Scientist: The surface our nanobody covers takes in helices, a loop and an exposed strand of a transcriptional regulator-like protein from Leptospirillum.

The target sequence is: MRKVVIQVENLEKGLNRFKTAWETGEPQGEFVTFDSVEVLLKTITTKRWELLRVLQKNGPMGIRPLARLLGRDVKNVHSDIQPLKEIGLIEDHENGVWVPFDQIESHIVLASVA

The starting nanobody is: EVQLVESGGGLVQPGGSLTLSCAASGFTVGGEPMAWYRQAPGKKRELVAGIYVDGDTEYMDSVKGRFTISRDNAKNSVYLQMNSLRAEDTAVYYCATFLTRQTPGIRLSRDLWGQGTLVTVSS

In silico complex, binder last:
């Protein structure tokens, strides 16, 4: 079972996670970290979330069958896949693409400043 | 796609020597900090040696002067030369790194571990 955590966190907190992993030798896991909720929502749009869900549920497939399942234009689905591959939520698999995670967890905290 | 594979473990007598190898695929070892960890049965995993991108190294106190970490960028590999081995060096040894890739506003991070190689020091 493979899990990725989508989160919003500033750079300094990410550096602290690295130091913790280095010093303790405890596995920390896989993360996709956005500087802000705004960047997250611009990157993972509603349509891209639906794409992830459908692809994860159905397993590896080509872009044309995926577009057919989504009821979307193949060119637009292809365009949505590229950013999702860059952030590691979609990978190439044989003759298609897939979501390599059994679980995608989101943890978003809106915190006031001191 | 990204992978670390350790080799070189085995049975060795106290005072002997052993060289561990860690072959990386899917990323370049020269661009990442690399480390060797070990874990004896019933004990916590501990950092044995590390090598940073700039070539600086660090070692746990009990292995200083006996162990040497090195990196060969052409072979995309990291090594641990272990000399003057002692019974307390018996453990499963792991190669590890902490991959990060950053674009504006987005950071991917992942710890990456090999499956380990067993070193047994026994007479």
């Amino acid at each position: 079972m493979r899990k990725v955590v989508i989160q919003v966190e500033n750079l300094e907190k990410g550096l602290n996670r690295f130091k913790t992993a280095w010093e303790t030798g405890e596995p920390q896991g896989e993360f996709v970290t956005f500087d802000s909720v705004e960047v997250l929502l611009k990157t993972i749009t509603t349509k891209r979330w639906e794409l992830l869900r459908v692809l994860q549920k159905n397993g590896p497939m080509g872009i044309r069958p995926l577009a057919r399942l989504l009821g979307r234009d193949v060119k637009n689905v292809h365009s949505d896949i590229q950013p999702l591959k860059e952030i590691g939520l979609i990978e190439d698999h044989e003759n298609g693409v897939w979501v390599p995670f059994d679980q995608i967890e989101s943890h978003i905290v809106l915190a006031s400043v001191a | 796609e990204v992978q670390l594979v350790e080799s070189g473990g085995g049975l060795v007598q106290p005072g002997g020597s052993l060289t561990l190898s860690c072959a990386a695929s899917g990323f370049t070892v020269g661009g990442e900090p690399m480390a060797w960890y070990r874990q004896a049965p019933g004990k916590k995993r501990e950092l044995v040696a590390g090598i940073y991108v700039d070539g600086d190294t660090e070692y746990m106190d009990s292995v200083k002067g006996r162990f040497t970490i090195s990196r060969d960028n052409a072979k995309n590999s990291v090594y641990l030369q272990m000399n003057s081995l002692r019974a307390e060096d018996t453990a499963v040894y792991y190669c590890a790194t902490f991959l990060t890739r950053q674009t504006p506003g987005i950071r991917l991070s992942r710890d990456l571990w090999g499956q380990g190689t067993l070193v047994t020091v026994s007479s």

How do they meet?

Colleague: All the structures and binding effects here are computed, and none is measured. With each chain numbered sequentially, not by an antibody scheme, the binder's CDR3 loop pairs backbone to backbone with target F31, T33 and D35. Its CDR1, CDR2 and framework gather around target W22. Each variant is compared with the template, the best design so far.

Scientist: Binder D111, in CDR3, rests against target P27 and hydrogen-bonds to the backbone of Q28 and G29. Does D111G reduce binding to the target?

Colleague: Yes, it reduces predicted binding. No reliable bound arrangement emerges, possibly because glycine has no side chain to secure that target loop.

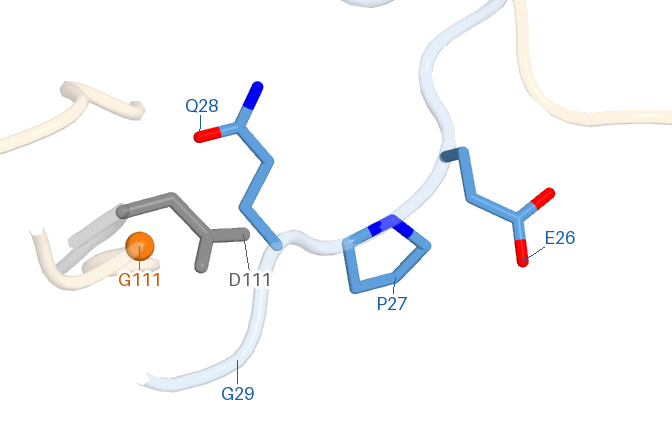
D111G beside target E26, P27, Q28 and G29, with the old side chain gray, the new orange and target residues blue. Only one of the repeated predictions is pictured each time, with dashes for its possible hydrogen bonds; a bond that most other predictions lack is treated as absent in the text.

Scientist: Binder S109, also in CDR3, shares a backbone hydrogen bond with target F31. What's the effect of S109A?

Colleague: Neutral, as modelled. The bond survives, presumably because it needs no serine hydroxyl. Binder R107 adds polar contacts with target E9, N10 and D35, without evident benefit.

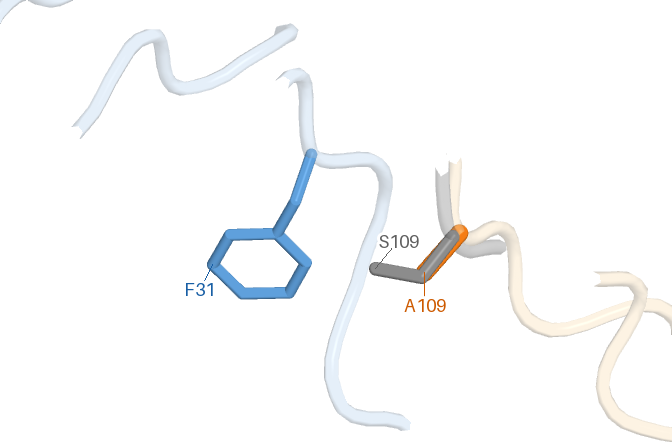
S109A beside target F31.

Scientist: In CDR1, binder A35 lies against target W22. Does A35V favour binding or disfavour it?

Colleague: The prediction disfavours it, and the nanobody's placement becomes uncertain. Branched valine may need more room than the tryptophan leaves.

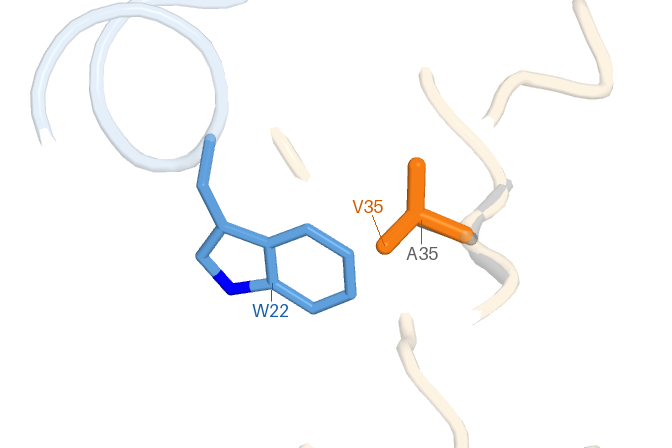
A35V laid onto the template's pose, with target W22.

Scientist: Binder R110, in CDR3, forms a salt bridge with target E30 but sits near the positive target R2. Can R110H be regarded as beneficial?

Colleague: No, it is predicted to be detrimental, and gives no dependable complex. Pairing with the glutamate probably matters more than relieving repulsion, and histidine is shorter and mostly uncharged.

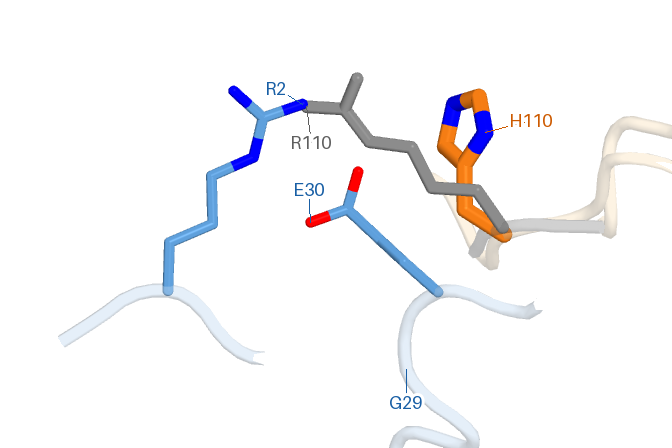
R110H with target R2, G29 and E30.

Scientist: Binder R107, in CDR3, touches target L11 and T33 and pairs with the T33 backbone. How would you describe the impact of R107N?

Colleague: Strongly positive, most likely, and this variant becomes the template. Asparagine keeps the pairing, and its backbone makes a further hydrogen bond to target T33. Binder S109 also bonds to target R17, and binder W113 meets target P27. A shorter side chain may let the strands settle together.

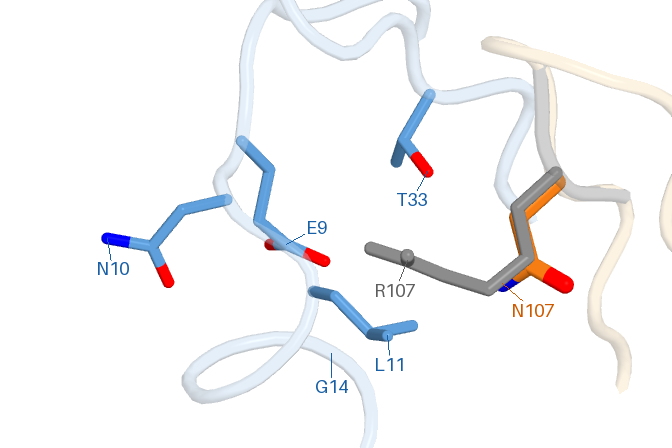
R107N with target E9, N10, L11, G14 and T33.

Scientist: So binder S109 now bonds to target R17 as well as F31. Does S109M reduce binding?

Colleague: No, it increases predicted binding, and the change is kept. Methionine gives up the bond to target R17, retains the backbone pairing and nestles against target G14 and F18. It seems to fill a hydrophobic space that serine and alanine cannot reach.

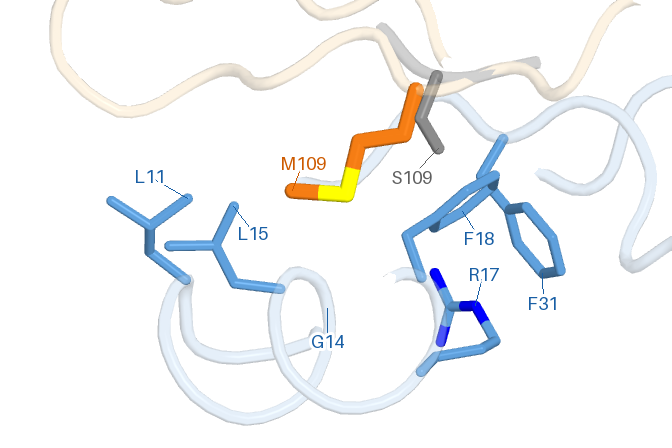
S109M with target L11, G14, L15, R17, F18 and F31.

Scientist: Binder T100, in CDR3, has no lasting contact with the target. What does T100Y do for binding?

Colleague: Nothing, by prediction, so threonine stays. Tyrosine reaches target L11 and L15, but extra contact need not make a better design.

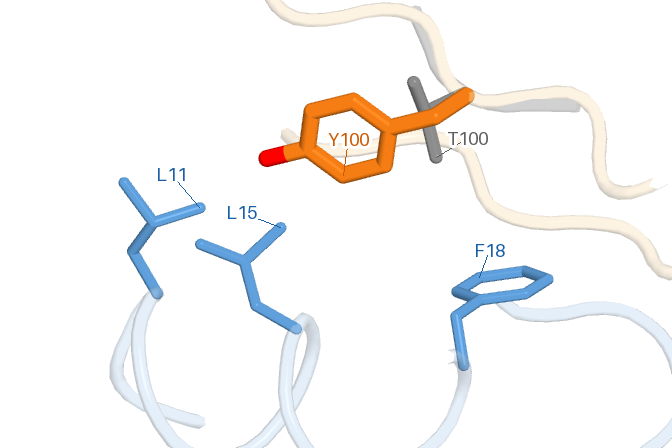
T100Y with target L11, L15 and F18.

Scientist: Back to binder M109, against target G14 and F18. Does M109R favour binding or disfavour it?

Colleague: It heavily disfavours computed binding, leaving no trustworthy placement. Arginine is long too, but burying its charge in that nonpolar spot would probably be costly.

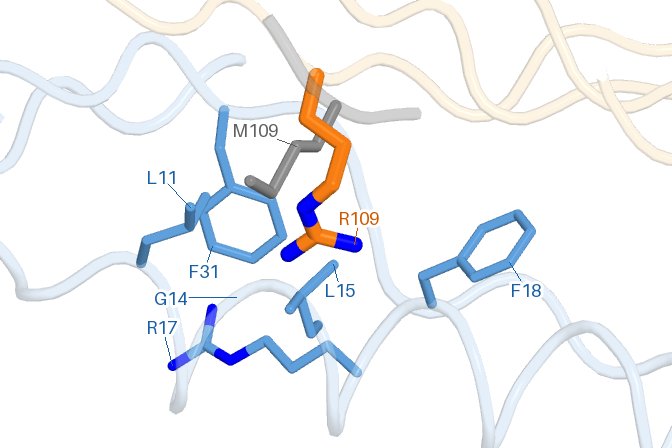
M109R with target L11, G14, L15, R17, F18 and F31.

Scientist: Next door, binder L108 leans on target I87. Can L108F be regarded as beneficial for engaging the target?

Colleague: No, it is modelled as detrimental. The ring contacts target V32 instead. Binder Y52 gains a hydrogen bond to target W22 and binder I106 reaches target T43, while binder Q102 loses target L11. Leucine may simply fit better beside the isoleucine.

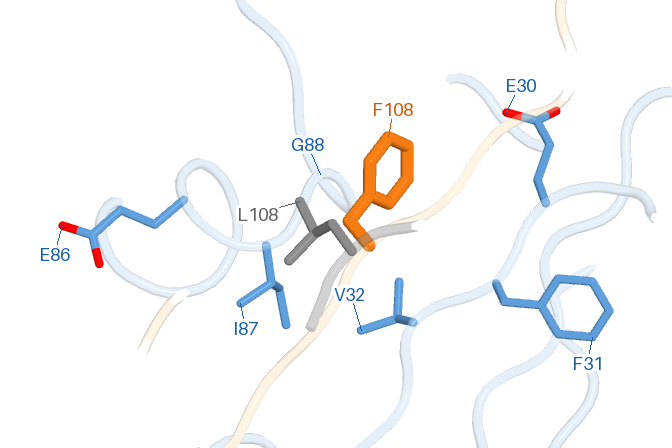
L108F with target E30, F31, V32, E86, I87 and G88.

Scientist: Binder P33, in CDR1, touches target W22. How would you describe the impact of P33L?

Colleague: Negative, most likely. In the model, leucine still touches the tryptophan, but binder Y52 no longer does. Binder Q102 also leaves target L11, although binder R45 meets target G25. Proline's rigidity may help organise the residues around the tryptophan.

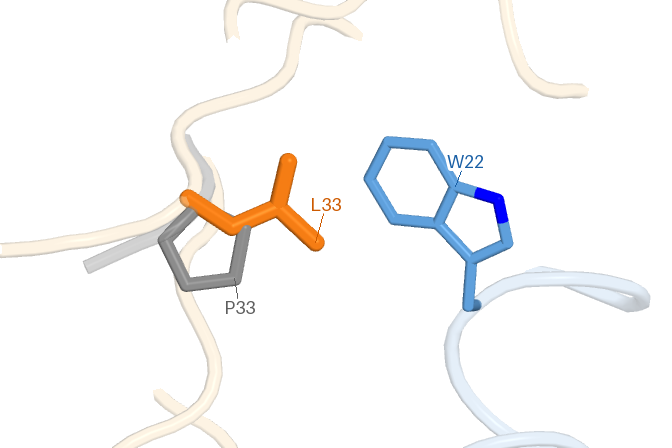
P33L beside target W22.

Scientist: Binder G105, in CDR3, pairs with the backbone of target D35. Does G105F reduce binding?

Colleague: Yes, predicted binding falls sharply. The complex is too uncertain for its contacts to be read, but the loop may need glycine's small size or backbone freedom here.

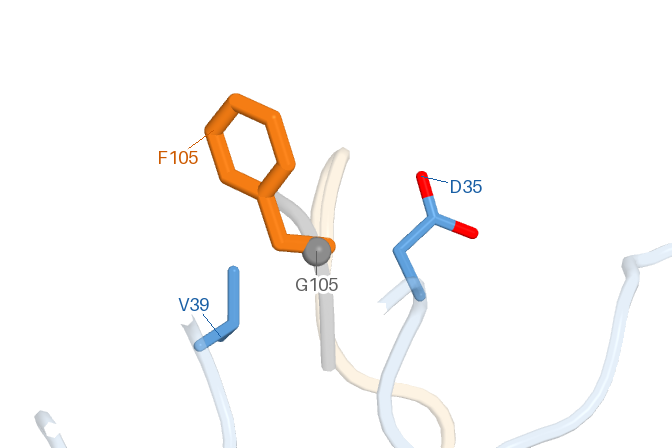
G105F with target D35 and V39.

Scientist: Binder T103, in the same loop, only grazes target E86. What's the effect of T103L?

Colleague: Positive, according to the prediction, and it joins the template. Leucine makes fuller contact with target E86, plausibly along the carbon stem of the glutamate, since even charged residues offer some nonpolar surface.

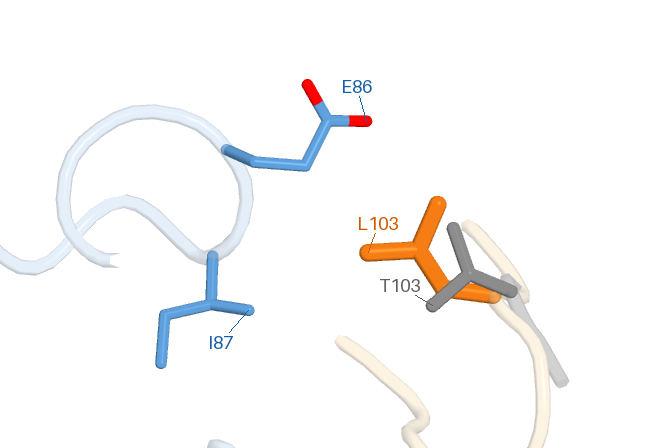
T103L with target E86 and I87.

Scientist: Nearby, binder R101 just brushes target E86 in this template. Does R101K favour binding or disfavour it?

Colleague: Neither, it seems from the model, so arginine stays. Lysine makes the same marginal contact, while binder Q102 and N107 lose touch with target L11. Keeping the positive charge may be enough.

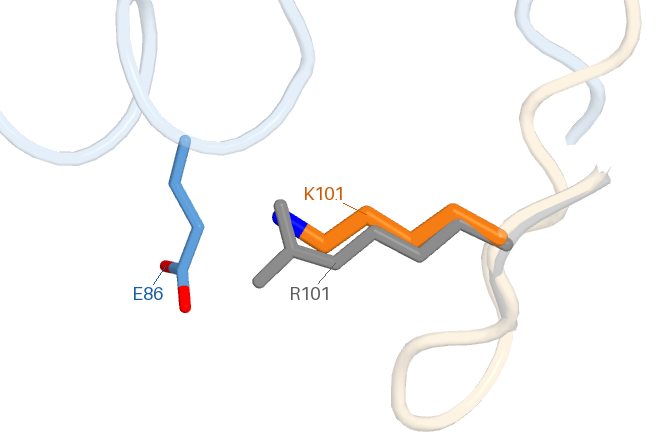
R101K beside target E86.

Scientist: Returning to binder G105 and its backbone bond with target D35, can G105Y be regarded as beneficial?

Colleague: No, it is expected to be detrimental. Tyrosine keeps the bond and lies against target D35 and V39, but binder Q102 and N107 lose target L11, and binder M109 loses target G14. Accommodating a ring here may disturb the rest of the loop.

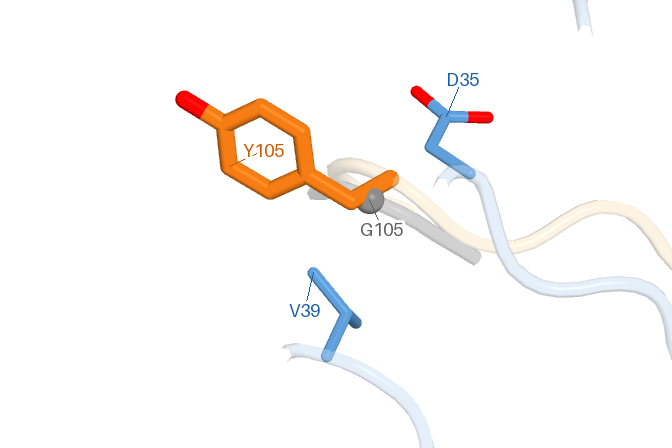
G105Y with target D35 and V39.

Scientist: Binder T100 still has no regular partner. How would you describe the impact of T100Y on the present template?

Colleague: Negligible, most likely, and it is not kept. The modelled tyrosine touches target L11 while binder Q102 and N107 let go of it, so the contacts may just trade off.

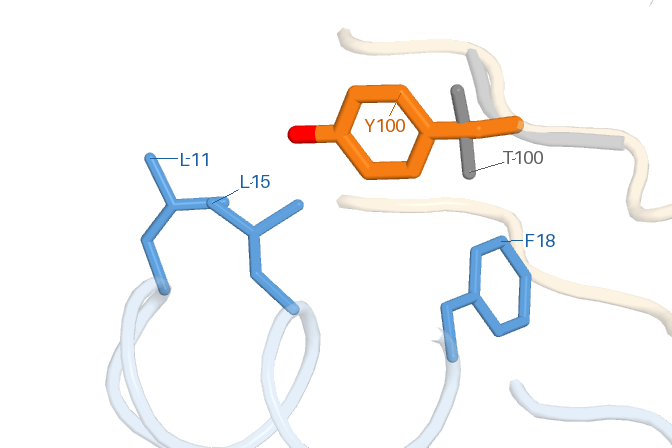
T100Y on this template, with target L11, L15 and F18.

Scientist: Binder N107 currently touches target L11 and pairs with T33. Does N107M reduce binding?

Colleague: Yes, it reduces computed binding. Methionine keeps the pairing but shifts to target L15. Binder I106 and M109 gain packing against target V39 and F31 respectively, while binder L47 loses target W22 and binder Q102 loses target L11. As with arginine, a long side chain seems less suitable here.

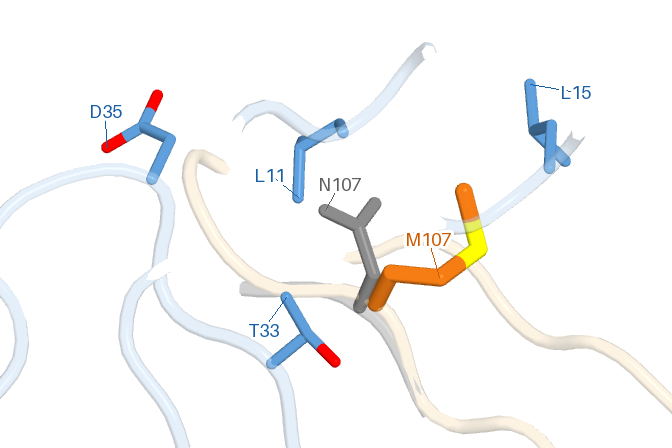
N107M with target L11, L15, T33 and D35.

Scientist: Binder M34, in CDR1, hardly reaches target W22. What's the effect of M34S?

Colleague: Positive, as predicted, making this the template. Serine hardly reaches it either, so its own contacts don't explain the gain. Binder E58 now rests on target W22 and binder D111 on target A21, which suggests an indirect adjustment.

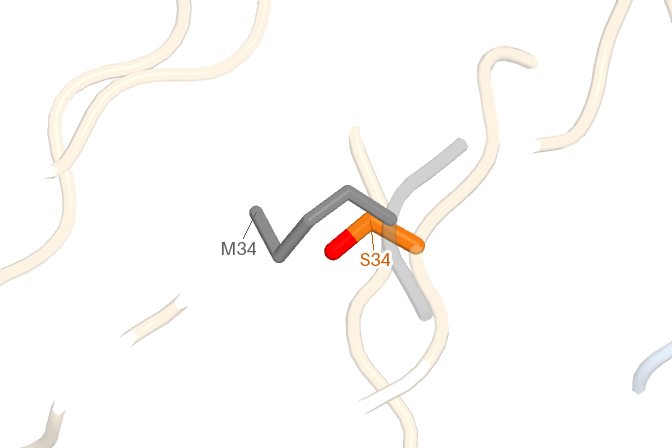
M34S, with no target residue near enough to draw.

Scientist: Binder D111 now lies against target A21, P27 and Q28, hydrogen-bonding to the backbone of Q28 and G29. Does D111Y favour binding or disfavour it?

Colleague: It strongly disfavours predicted binding. Tyrosine touches target A21, Q28 and G29, but the hydrogen bonds vanish, and binder M109 loses target L15. Binder I106 reaching target T43 and binder R110 forming a salt bridge with target E91 do not compensate. Since glycine also does worse, aspartate's hydrogen bonding is probably what counts.

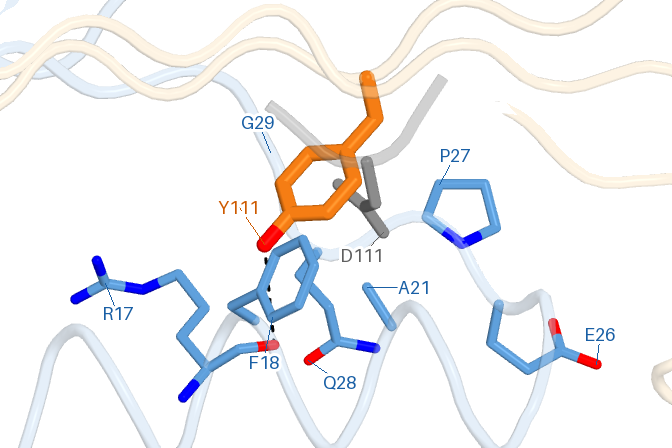
D111Y with target R17, F18, A21 and E26 through G29.

Scientist: Which design ranks best overall?

Colleague: The one carrying M34S/T103L/R107N/S109M, which is predicted to bind far better than the start and has a confidently modelled interface.

Its sequence is: EVQLVESGGGLVQPGGSLTLSCAASGFTVGGEPSAWYRQAPGKKRELVAGIYVDGDTEYMDSVKGRFTISRDNAKNSVYLQMNSLRAEDTAVYYCATFLTRQLPGINLMRDLWGQGTLVTVSS

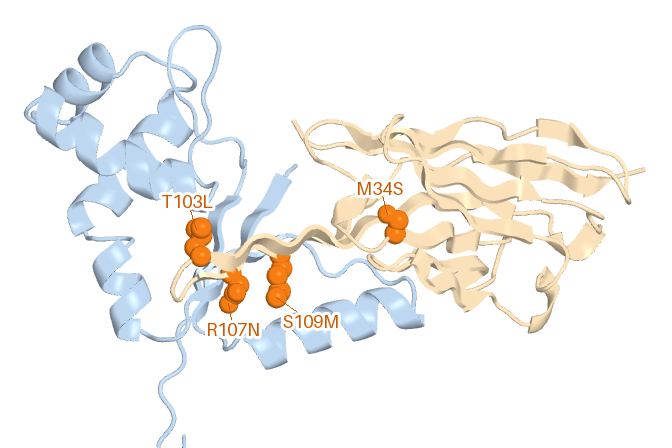
The whole final complex, with the target pale blue, the binder pale orange and side chains that differ from the start as orange spheres.

Scientist: What does this target want from a binder, then?

Colleague: The predictions favour a CDR3 whose backbone pairs with target F31, T33 and D35. Along that stretch of the binder, they prefer glycine at 105, compact asparagine at 107, leucine at 108 against target I87, and hydrophobic methionine at 109 against target G14, L15 and F18. Binder R110 supplies a positive charge for target E30, binder D111 bonds to the target loop's backbone, and binder L103 covers target E86. Around target W22, they favour rigid P33 and small A35 in the binder, with serine between them apparently helping indirectly.

They argue against aromatic rings at binder positions 105, 108 and 111, long side chains at 107, a positive charge at 109, more bulk at 33 or 35, and giving up the polar interactions at 110 and 111.